Fitting a nanobody to the helix and sheet of a DUF2188 protein

How do you cover a greasy patch that has charges all around its rim? That is the problem posed by a DUF2188 domain-containing protein from Bradyrhizobium. A helix bearing proline, alanine and isoleucine lies beside strands bearing valine, threonine and leucine, with glutamate, lysine and arginine nearby. A binder has to shield the nonpolar groups from water while leaving the charges solvated or paired.

Target sequence: MAEITHFIALSYDRTDGELVPGRQSKCASPAAAIEHAKHLWKTFGHAGAAAIVRTGHPETKTTVLRTYGMVPNDLKQEPPPAPPFQ

Starting nanobody: EVQLVESGGGVVQPGGSLRLSCAASGSISNPDIMAWYRQAPGKQRELVALITDGGQIISADSVKGRFTISRVNAKDTVYLQMNSLRPEDTALYYCYMAGDVGDKLKEYWGQGTLVTVSS

Co-folded model of the target and the binder:
């Protein structure tokens, strides 16, 4: 059984203080997805963009290849510093 | 000009092992992406495994637990260790690398190395 692999460029924009995913674009290769994400961020001016790979069938897994600008915390988040005590 | 040179293909019995290697000729420093694809007769080319410069690995479900991708950045080289080989692994295996050249991400494909698994 061959699994399905999709290379995708995603844009993100702010709506009511939240980053909301916008356009999804399927790309022919990992490099194409990265270049398209860069274009979405730098040229089209989206708040953020990501190049990802989605694999699996029927359960999909998402692997991030590269991000640009502002993307949701679950894509690139390092643990935040411990909050200060009052 | 960068060219990718694959080696390590051959004929092996089921259950055997092979290690594929692919090195860039010319100057690529630390490609963002290195990967192996394969194409069996009558089928579309499929991703076998991919490794990022940050060490994230993607493998096809059909090869998980049997194939291991690795890279050596100092040599711009990617490897595919193939264990527990099956007849359905028979295919032409292609090396793939992508990295920034100036302001653009450039991608390169190898010519392919044949792996045949037969009794």
């Amino acid at each position: 059984m061959a699994e399905i692999t999709h290379f995708i460029a995603l844009s993100y924009d702010r709506t009511d203080g939240e980053l909301v995913p916008g356009r999804q674009s399927k790309c022919a290769s990992p490099a194409a997805a990265i270049e398209h994400a860069k274009h979405l961020w730098k040229t089209f001016g989206h708040a953020g963009a990501a190049a990802i790979v989605r694999t699996g069938h029927p359960e999909t897994k998402t692997t991030v290849l590269r991000t640009y600008g502002m993307v949701p915390n679950d894509l690139k988040q390092e643990p935040p510093p411990a909050p200060p005590f009052q | 000009e960068v060219q990718l040179v694959e080696s390590g293909g051959g004929v092996v019995q089921p259950g055997g092992s092979l290690r594929l290697s692919c090195a860039a000729s010319g100057s690529i420093s630390n490609p963002d992406i290195m990967a192996w694809y394969r194409q069996a007769p009558g089928k579309q080319r499929e991703l076998v495994a991919l490794i990022t410069d940050g060490g994230q690995i993607i493998s096809a479900d059909s090869v998980k637990g049997r194939f291991t991708i690795s890279r050596v950045n100092a040599k711009d080289t990617v490897y595919l260790q193939m264990n527990s080989l099956r007849p359905e692994d028979t295919a032409l295996y292609y090396c793939y690398m992508a990295g920034d050249v100036g302001d653009k991400l450039k991608e390169y494909w190898g010519q392919g190395t044949l792996v045949t698994v037969s009794s």

Every structure and outcome here is a model's prediction, and none comes from an experiment. Residues are numbered sequentially along each chain, without an antibody numbering scheme. Edits are always in the nanobody, and each design is made from and compared with the best so far, which we call the template.

We begin in CDR2 with Gln56 to Arg, which is computed to be favorable. Both side chains rest against the target's Thr63, and the binder's Asp103 loses a backbone hydrogen bond to the target's Lys38. Arginine brings extra reach and a positive charge, but these contacts do not explain the gain. This design becomes the template.

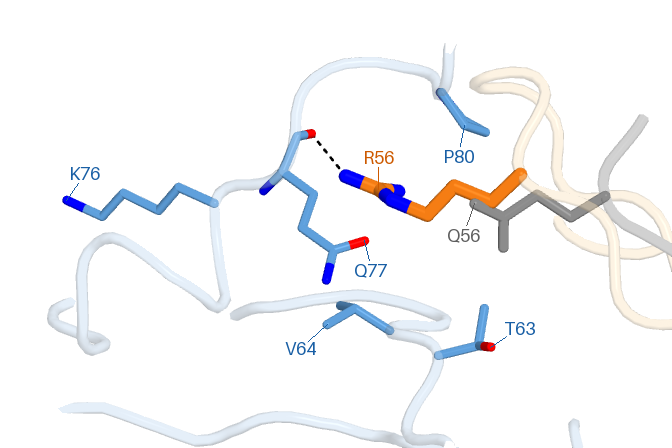
Gln56 to Arg near the target's Thr63, Val64 and Lys76, with the old side chain gray, the new one orange and target residues blue. Only one of the repeated predictions is pictured each time, with dashes for its possible hydrogen bonds; the description keeps to bonds found in a majority of the models.

With Ile33 to Val in CDR1, the modelled interface improves. Isoleucine touches the target's Pro30, Ile34 and Leu65. Valine, one carbon smaller, keeps Pro30 and Leu65, while the binder's Asp32 takes up contact with Ile34. The binder's Leu50 loses its packing, and its Leu105 loses a backbone hydrogen bond to the target's Glu35. A smaller branched side chain may simply sit more comfortably between helix and strand. Val33 is carried forward.

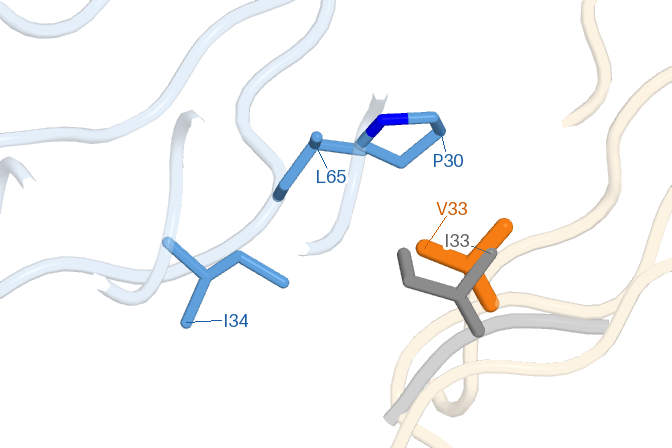
Ile33 to Val among the target's Pro30, Ile34 and Leu65.

Val33 to Phe is predicted to be severely damaging. Where valine nestles against the target's Pro30 and Leu65, the model can no longer place the nanobody reliably, so there are no new contacts to read. The likely trouble is a rigid ring too large for the space. Valine stays.

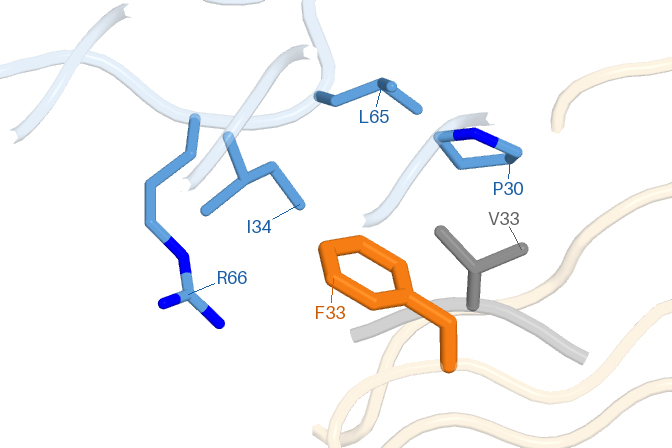
Val33 to Phe beside the target's Pro30, Ile34, Leu65 and Arg66.

The next design combines Asp32 to Glu in CDR1 with Tyr96 to His, Asp100 to Asn and Leu105 to Phe in CDR3. It is computed to be highly unfavorable, and its docking is uncertain. In the template, both aspartates form salt bridges with the target's Arg66, while Tyr96 and Leu105 cover the target's helix from Pro30 to Glu35. Charge pairing and packing change together, so no single edit can be blamed, and none is kept.

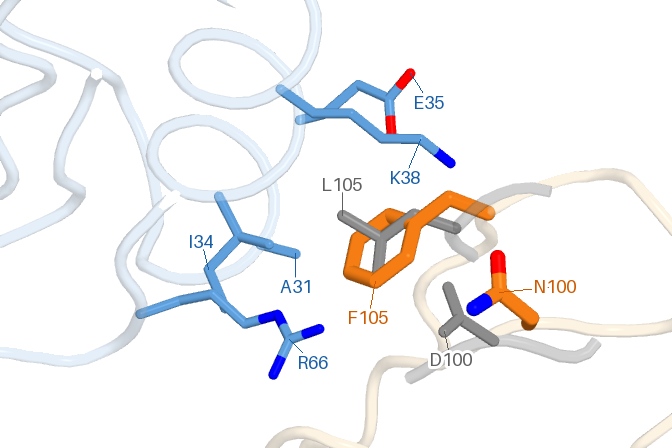
Leu105 to Phe and Asp100 to Asn, with the target's Ala31, Ile34, Glu35, Lys38 and Arg66.

Ile58 to Ala in CDR2, together with Lys106 to Gly in CDR3, is predicted to be advantageous. Isoleucine spans the target's Val53, Thr55 and Thr63, whereas alanine reaches only Thr63. Lys106 has no lasting partner, and the glycine just grazes the target's Ala31. Elsewhere, the binder's Leu47 meets the target's Thr5, its Leu50 and Thr52 meet Leu65, and its Arg56 leaves Thr63. Removing bulk may let the nanobody settle differently on the sheet, though the credit cannot be divided. Both edits enter the template.

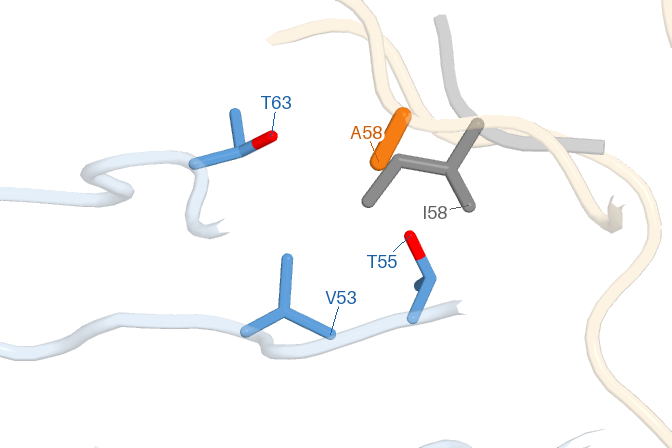
Ile58 to Ala facing the target's Val53, Thr55 and Thr63.

Arg56 to Leu leaves the modelled interface about as good as before. In the current template, arginine lies against the target's Val64 and Glu78 and forms a salt bridge with the latter. Leucine only brushes the target's Thr63 and Val64, and the binder's Ser62 loses a hydrogen bond to the target's Glu3. The salt bridge appears to be worth little, perhaps because water competes for both charges. The template keeps arginine.

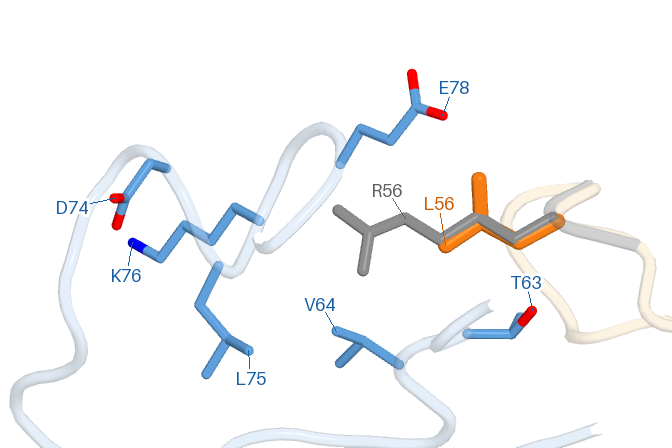
Arg56 to Leu near the target's Thr63, Val64 and Glu78.

Next door, Ile57 to Leu is predicted to be tolerated, without a gain. The backbone hydrogen bond to the target's Lys61 persists and is joined by one to Thr63, while the binder's Arg56 bonds to the backbone of the target's Leu75. Position 57 works through its main chain, which may be why either isomer serves. Isoleucine remains.

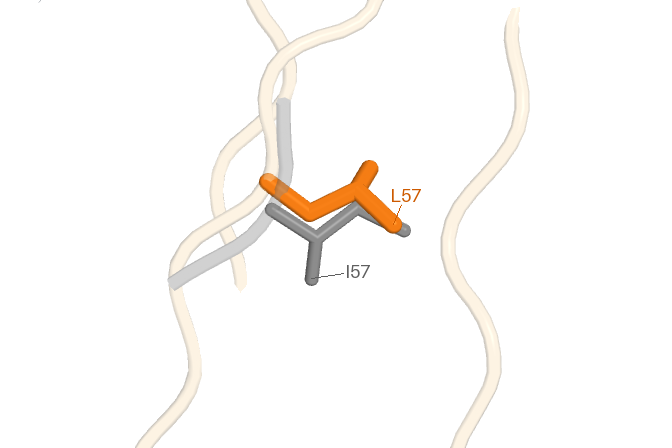
Ile57 to Leu, with no target residue near enough to be drawn.

Arg56 to Asn is computed to be neutral. The short amide trades arginine's packing and its salt bridge with the target's Glu78 for a hydrogen bond to the backbone of the target's Val64. On this template, charged, nonpolar and neutral polar side chains all fare alike here, and the edit is not adopted.

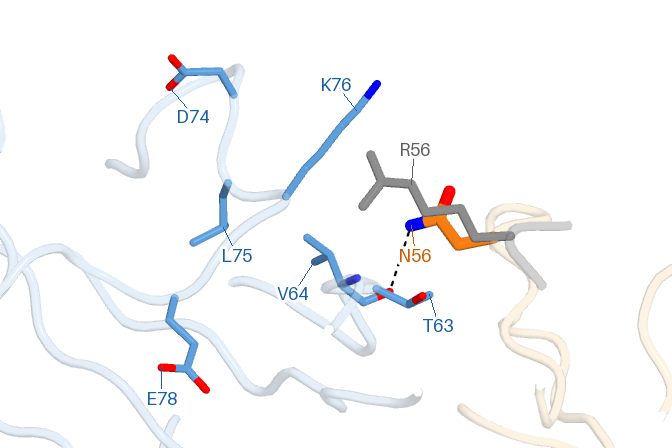
Arg56 to Asn beside the target's Thr63, Val64 and Glu78.

When Thr52 to Arg, Gly55 to Asn and Ser59 to Ala in CDR2 are combined with Leu105 to Ile, the modelled interface deteriorates. Arg52 keeps threonine's contact with the target's Leu65 and adds a hydrogen bond to its backbone. Asn55 leans on the target's Pro79, where glycine only skims Pro81, and position 59 stays marginal. Ile105 retains leucine's helix contacts and gains a backbone hydrogen bond to the target's Glu35.

The binder's Leu50 also regains the target's Pro30, but its Asp32 and Ala58 part from the target's Ile34 and Thr63. The added contacts may come at the expense of the overall fit, though the responsible edit is unknown. The template is unchanged.

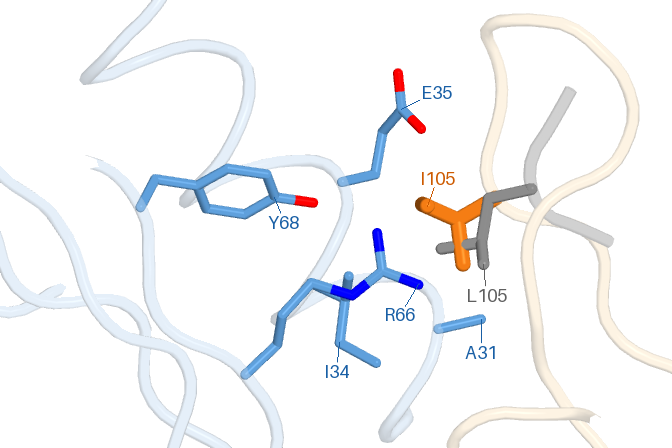
Leu105 to Ile against the target's Ala31, Ile34 and Glu35.

Another design pairs Pro31 to Ile in CDR1 with Asp100 to His, Gly102 to Arg and Glu107 to Asp in CDR3, and is computed to be favorable. Positions 31 and 102 make no sustained target contact before or after. His100 gives up the salt bridge to the target's Arg66, and the shorter Asp107 keeps a hydrogen bond to the target's Ser29 while withdrawing from Ala31. The binder's Ile57 also loses its backbone bond to the target's Lys61.

These losses do not explain the improvement, which might instead come from loop shape or a less negative CDR3. They do suggest that the Asp100 salt bridge is dispensable. All four edits go into the template.

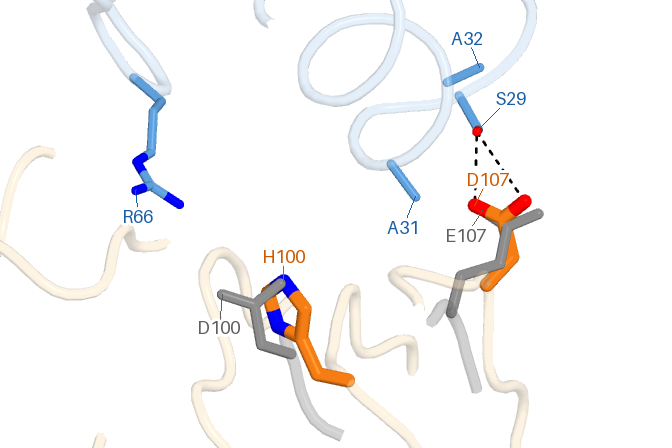
Glu107 to Asp and Asp100 to His, with the target's Ser29, Ala31, Ala32 and Arg66.

Gly54 to Val in CDR2 makes little difference to the prediction. Glycine lightly touches the target's Glu78 and Pro79, and valine merely grazes Pro79. The added side chain seems to find little to bury itself against, and glycine is retained.

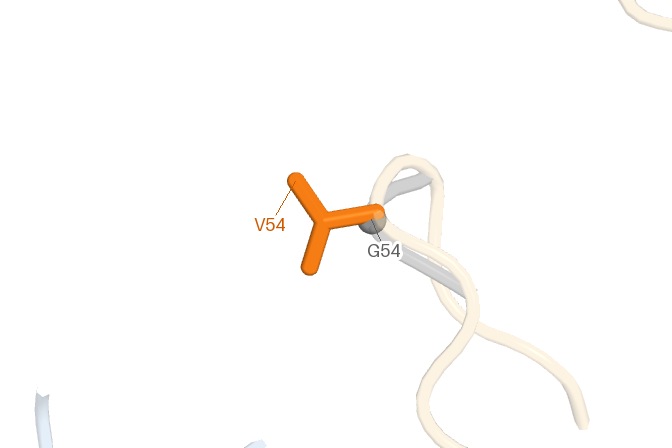
Gly54 to Val, with no target residue within drawing range.

Thr52 to Ile, Ala98 to Leu, Leu105 to Ile and Asp107 to Leu are together predicted to be very damaging, and no dependable binding geometry emerges. In the template, Thr52 meets the target's Leu65, Ala98 and Leu105 sit against its helix at Ala31, and Asp107 bonds to its Ser29. Leucine cannot make that side-chain hydrogen bond, and at position 98 it may crowd the helix. Either could contribute, and the whole set is dropped.

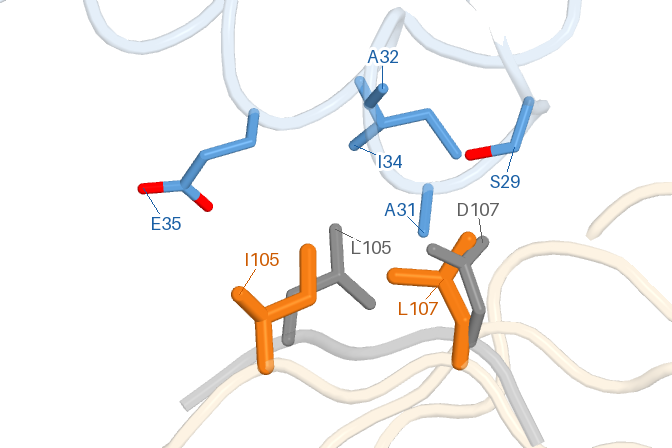
Leu105 to Ile and Asp107 to Leu, overlaid on the template's pose, with the target's Ser29, Ala31, Ile34 and Glu35.

With Asp32 to Arg, Leu50 to Phe, Arg56 to Leu and Leu105 to Phe, the modelled interface deteriorates sharply, and the nanobody has no trustworthy placement. Arg32 puts a positive charge where aspartate pairs with the target's Arg66. The rings replace leucines fitted against the target's Leu65 and its helix. Since Leu56 is tolerated alone on an earlier template, repulsion and crowding from the other edits are likelier causes. Nothing is carried forward.

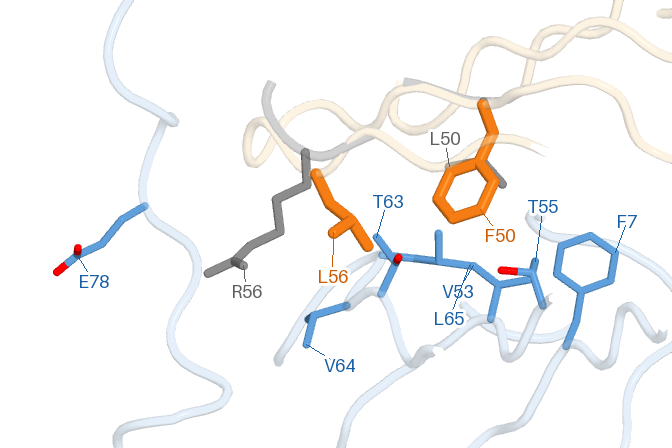
Arg56 to Leu and Leu50 to Phe, overlaid on the template's pose, near the target's Val53, Thr63, Val64 and Leu65.

Gly54 to Glu, Arg56 to Asn, Gly99 to Ala and Arg102 to Ser are computed to be tolerated as a group, with no real change. Arg56, which in this template touches the target's Val64 and bonds to the backbone of Lys76, gives way to an asparagine bonded to the backbone of Val64. Glu54 loses glycine's faint contacts, and positions 99 and 102 stay clear of the target. These look like permissive positions, and the template stands.

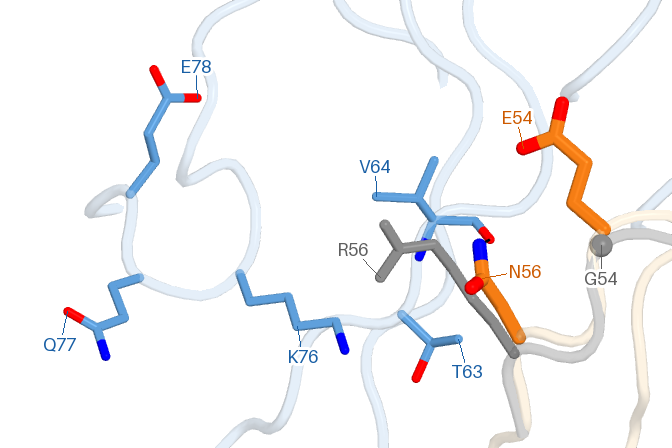
Arg56 to Asn and Gly54 to Glu, with the target's Val64, Lys76 and Glu78.

Val33 to Phe with Gly54 to Leu is computed to be strongly unfavorable. Valine here touches only the target's Pro30, while the ring also reaches Val53 and Leu65. Leu54 just skims the target's Glu78. The binder's Asp107 gains a bond to the backbone of the target's Ala31, but its Leu50, Ala58 and Asp61 lose their holds on the target's Leu65, Thr63 and His57. Given the earlier result for Phe33 alone, the ring probably wedges CDR2 away from the sheet. Neither edit is kept.

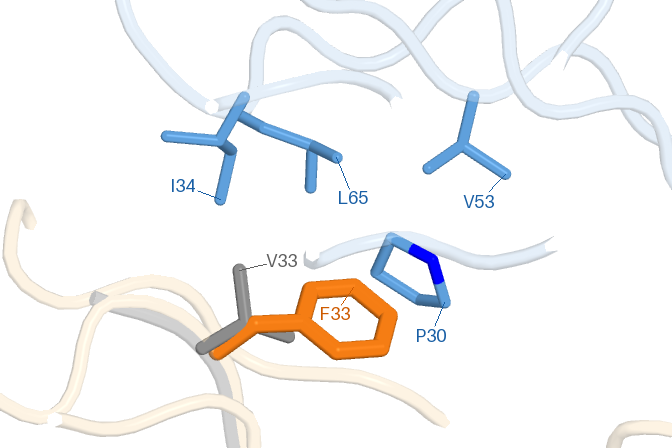
Val33 to Phe among the target's Pro30, Ile34, Val53 and Leu65.

On its own, Gly54 to Glu is predicted to be neutral. The slight contact with the target's Glu78 and Pro79 disappears, and the carboxylate finds no steady partner, presumably remaining in water. The template keeps glycine.

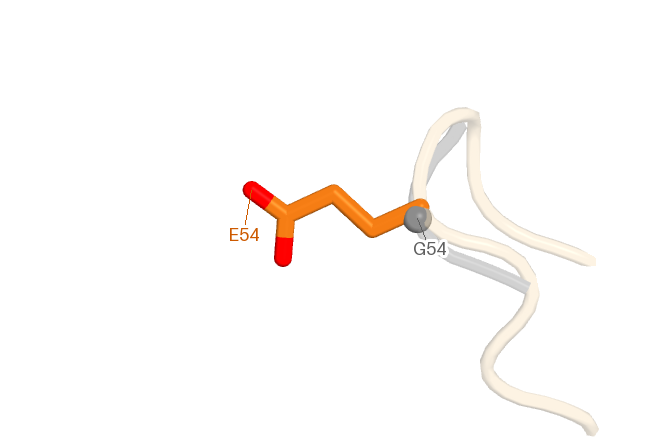
Gly54 to Glu, with no target residue close enough to show.

Asp107 to His is computed to be unfavorable. Histidine preserves the hydrogen bond to the target's Ser29 and adds contact with Ala31, so the contacts alone do not account for the decline. Ser29 sits at the start of the helix, where exposed backbone amides tend to favor a negative charge, and that may be what histidine lacks. Aspartate stays.

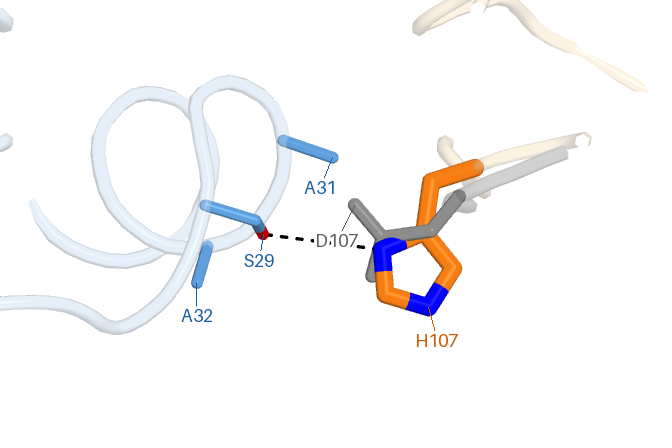
Asp107 to His beside the target's Ser29, Ala31 and Ala32.

The best design overall is the template that carries Pro31 to Ile, Ile33 to Val, Gln56 to Arg, Ile58 to Ala, Asp100 to His, Gly102 to Arg, Lys106 to Gly and Glu107 to Asp. It is predicted to be far better than the start, and its interface is modelled with confidence.

Final nanobody: EVQLVESGGGVVQPGGSLRLSCAASGSISNIDVMAWYRQAPGKQRELVALITDGGRIASADSVKGRFTISRVNAKDTVYLQMNSLRPEDTALYYCYMAGHVRDKLGDYWGQGTLVTVSS

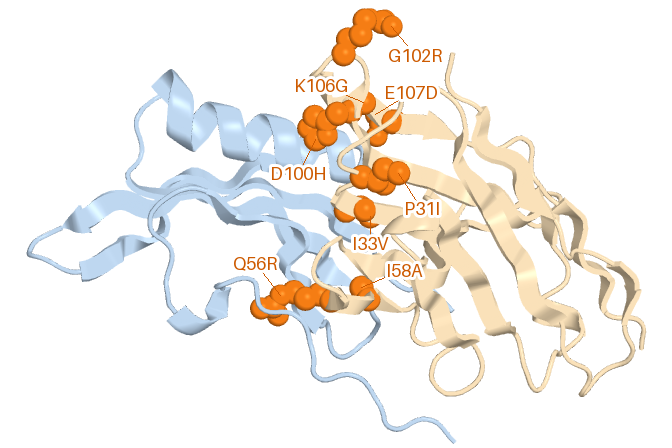
The final complex, with the target pale blue, the binder pale orange and side chains that differ from the start as orange spheres.

The predictions favor a close, uncrowded fit. The target's helix, at Pro30, Ala31, Ile34 and Glu35, is covered by the binder's Val33, Tyr96, Ala98 and Leu105, with Tyr96 also bonding to the backbone of Ala31. The target's sheet, at Thr5, Thr63 and Leu65, takes small or medium side chains from the binder's Leu47, Ala58, Leu50 and Thr52. The evidence is clearest at position 33, where valine is preferred to isoleucine and phenylalanine fares very badly. Most of the others are edited only in groups, or not at all.

Around the rim, the predictions favor a carboxylate at binder position 107 for the target's Ser29 and, less certainly, Asp32 for its Arg66. The binder's Asp61 and Ser62 add hydrogen bonds to the target's Glu3. Binder positions 54, 56 and 57 accept some variety, as do 99 and 102. What to avoid is extra bulk against the helix and Leu65, loss of the acids at 32 and 107, and the assumption that an added contact means a better predicted fit.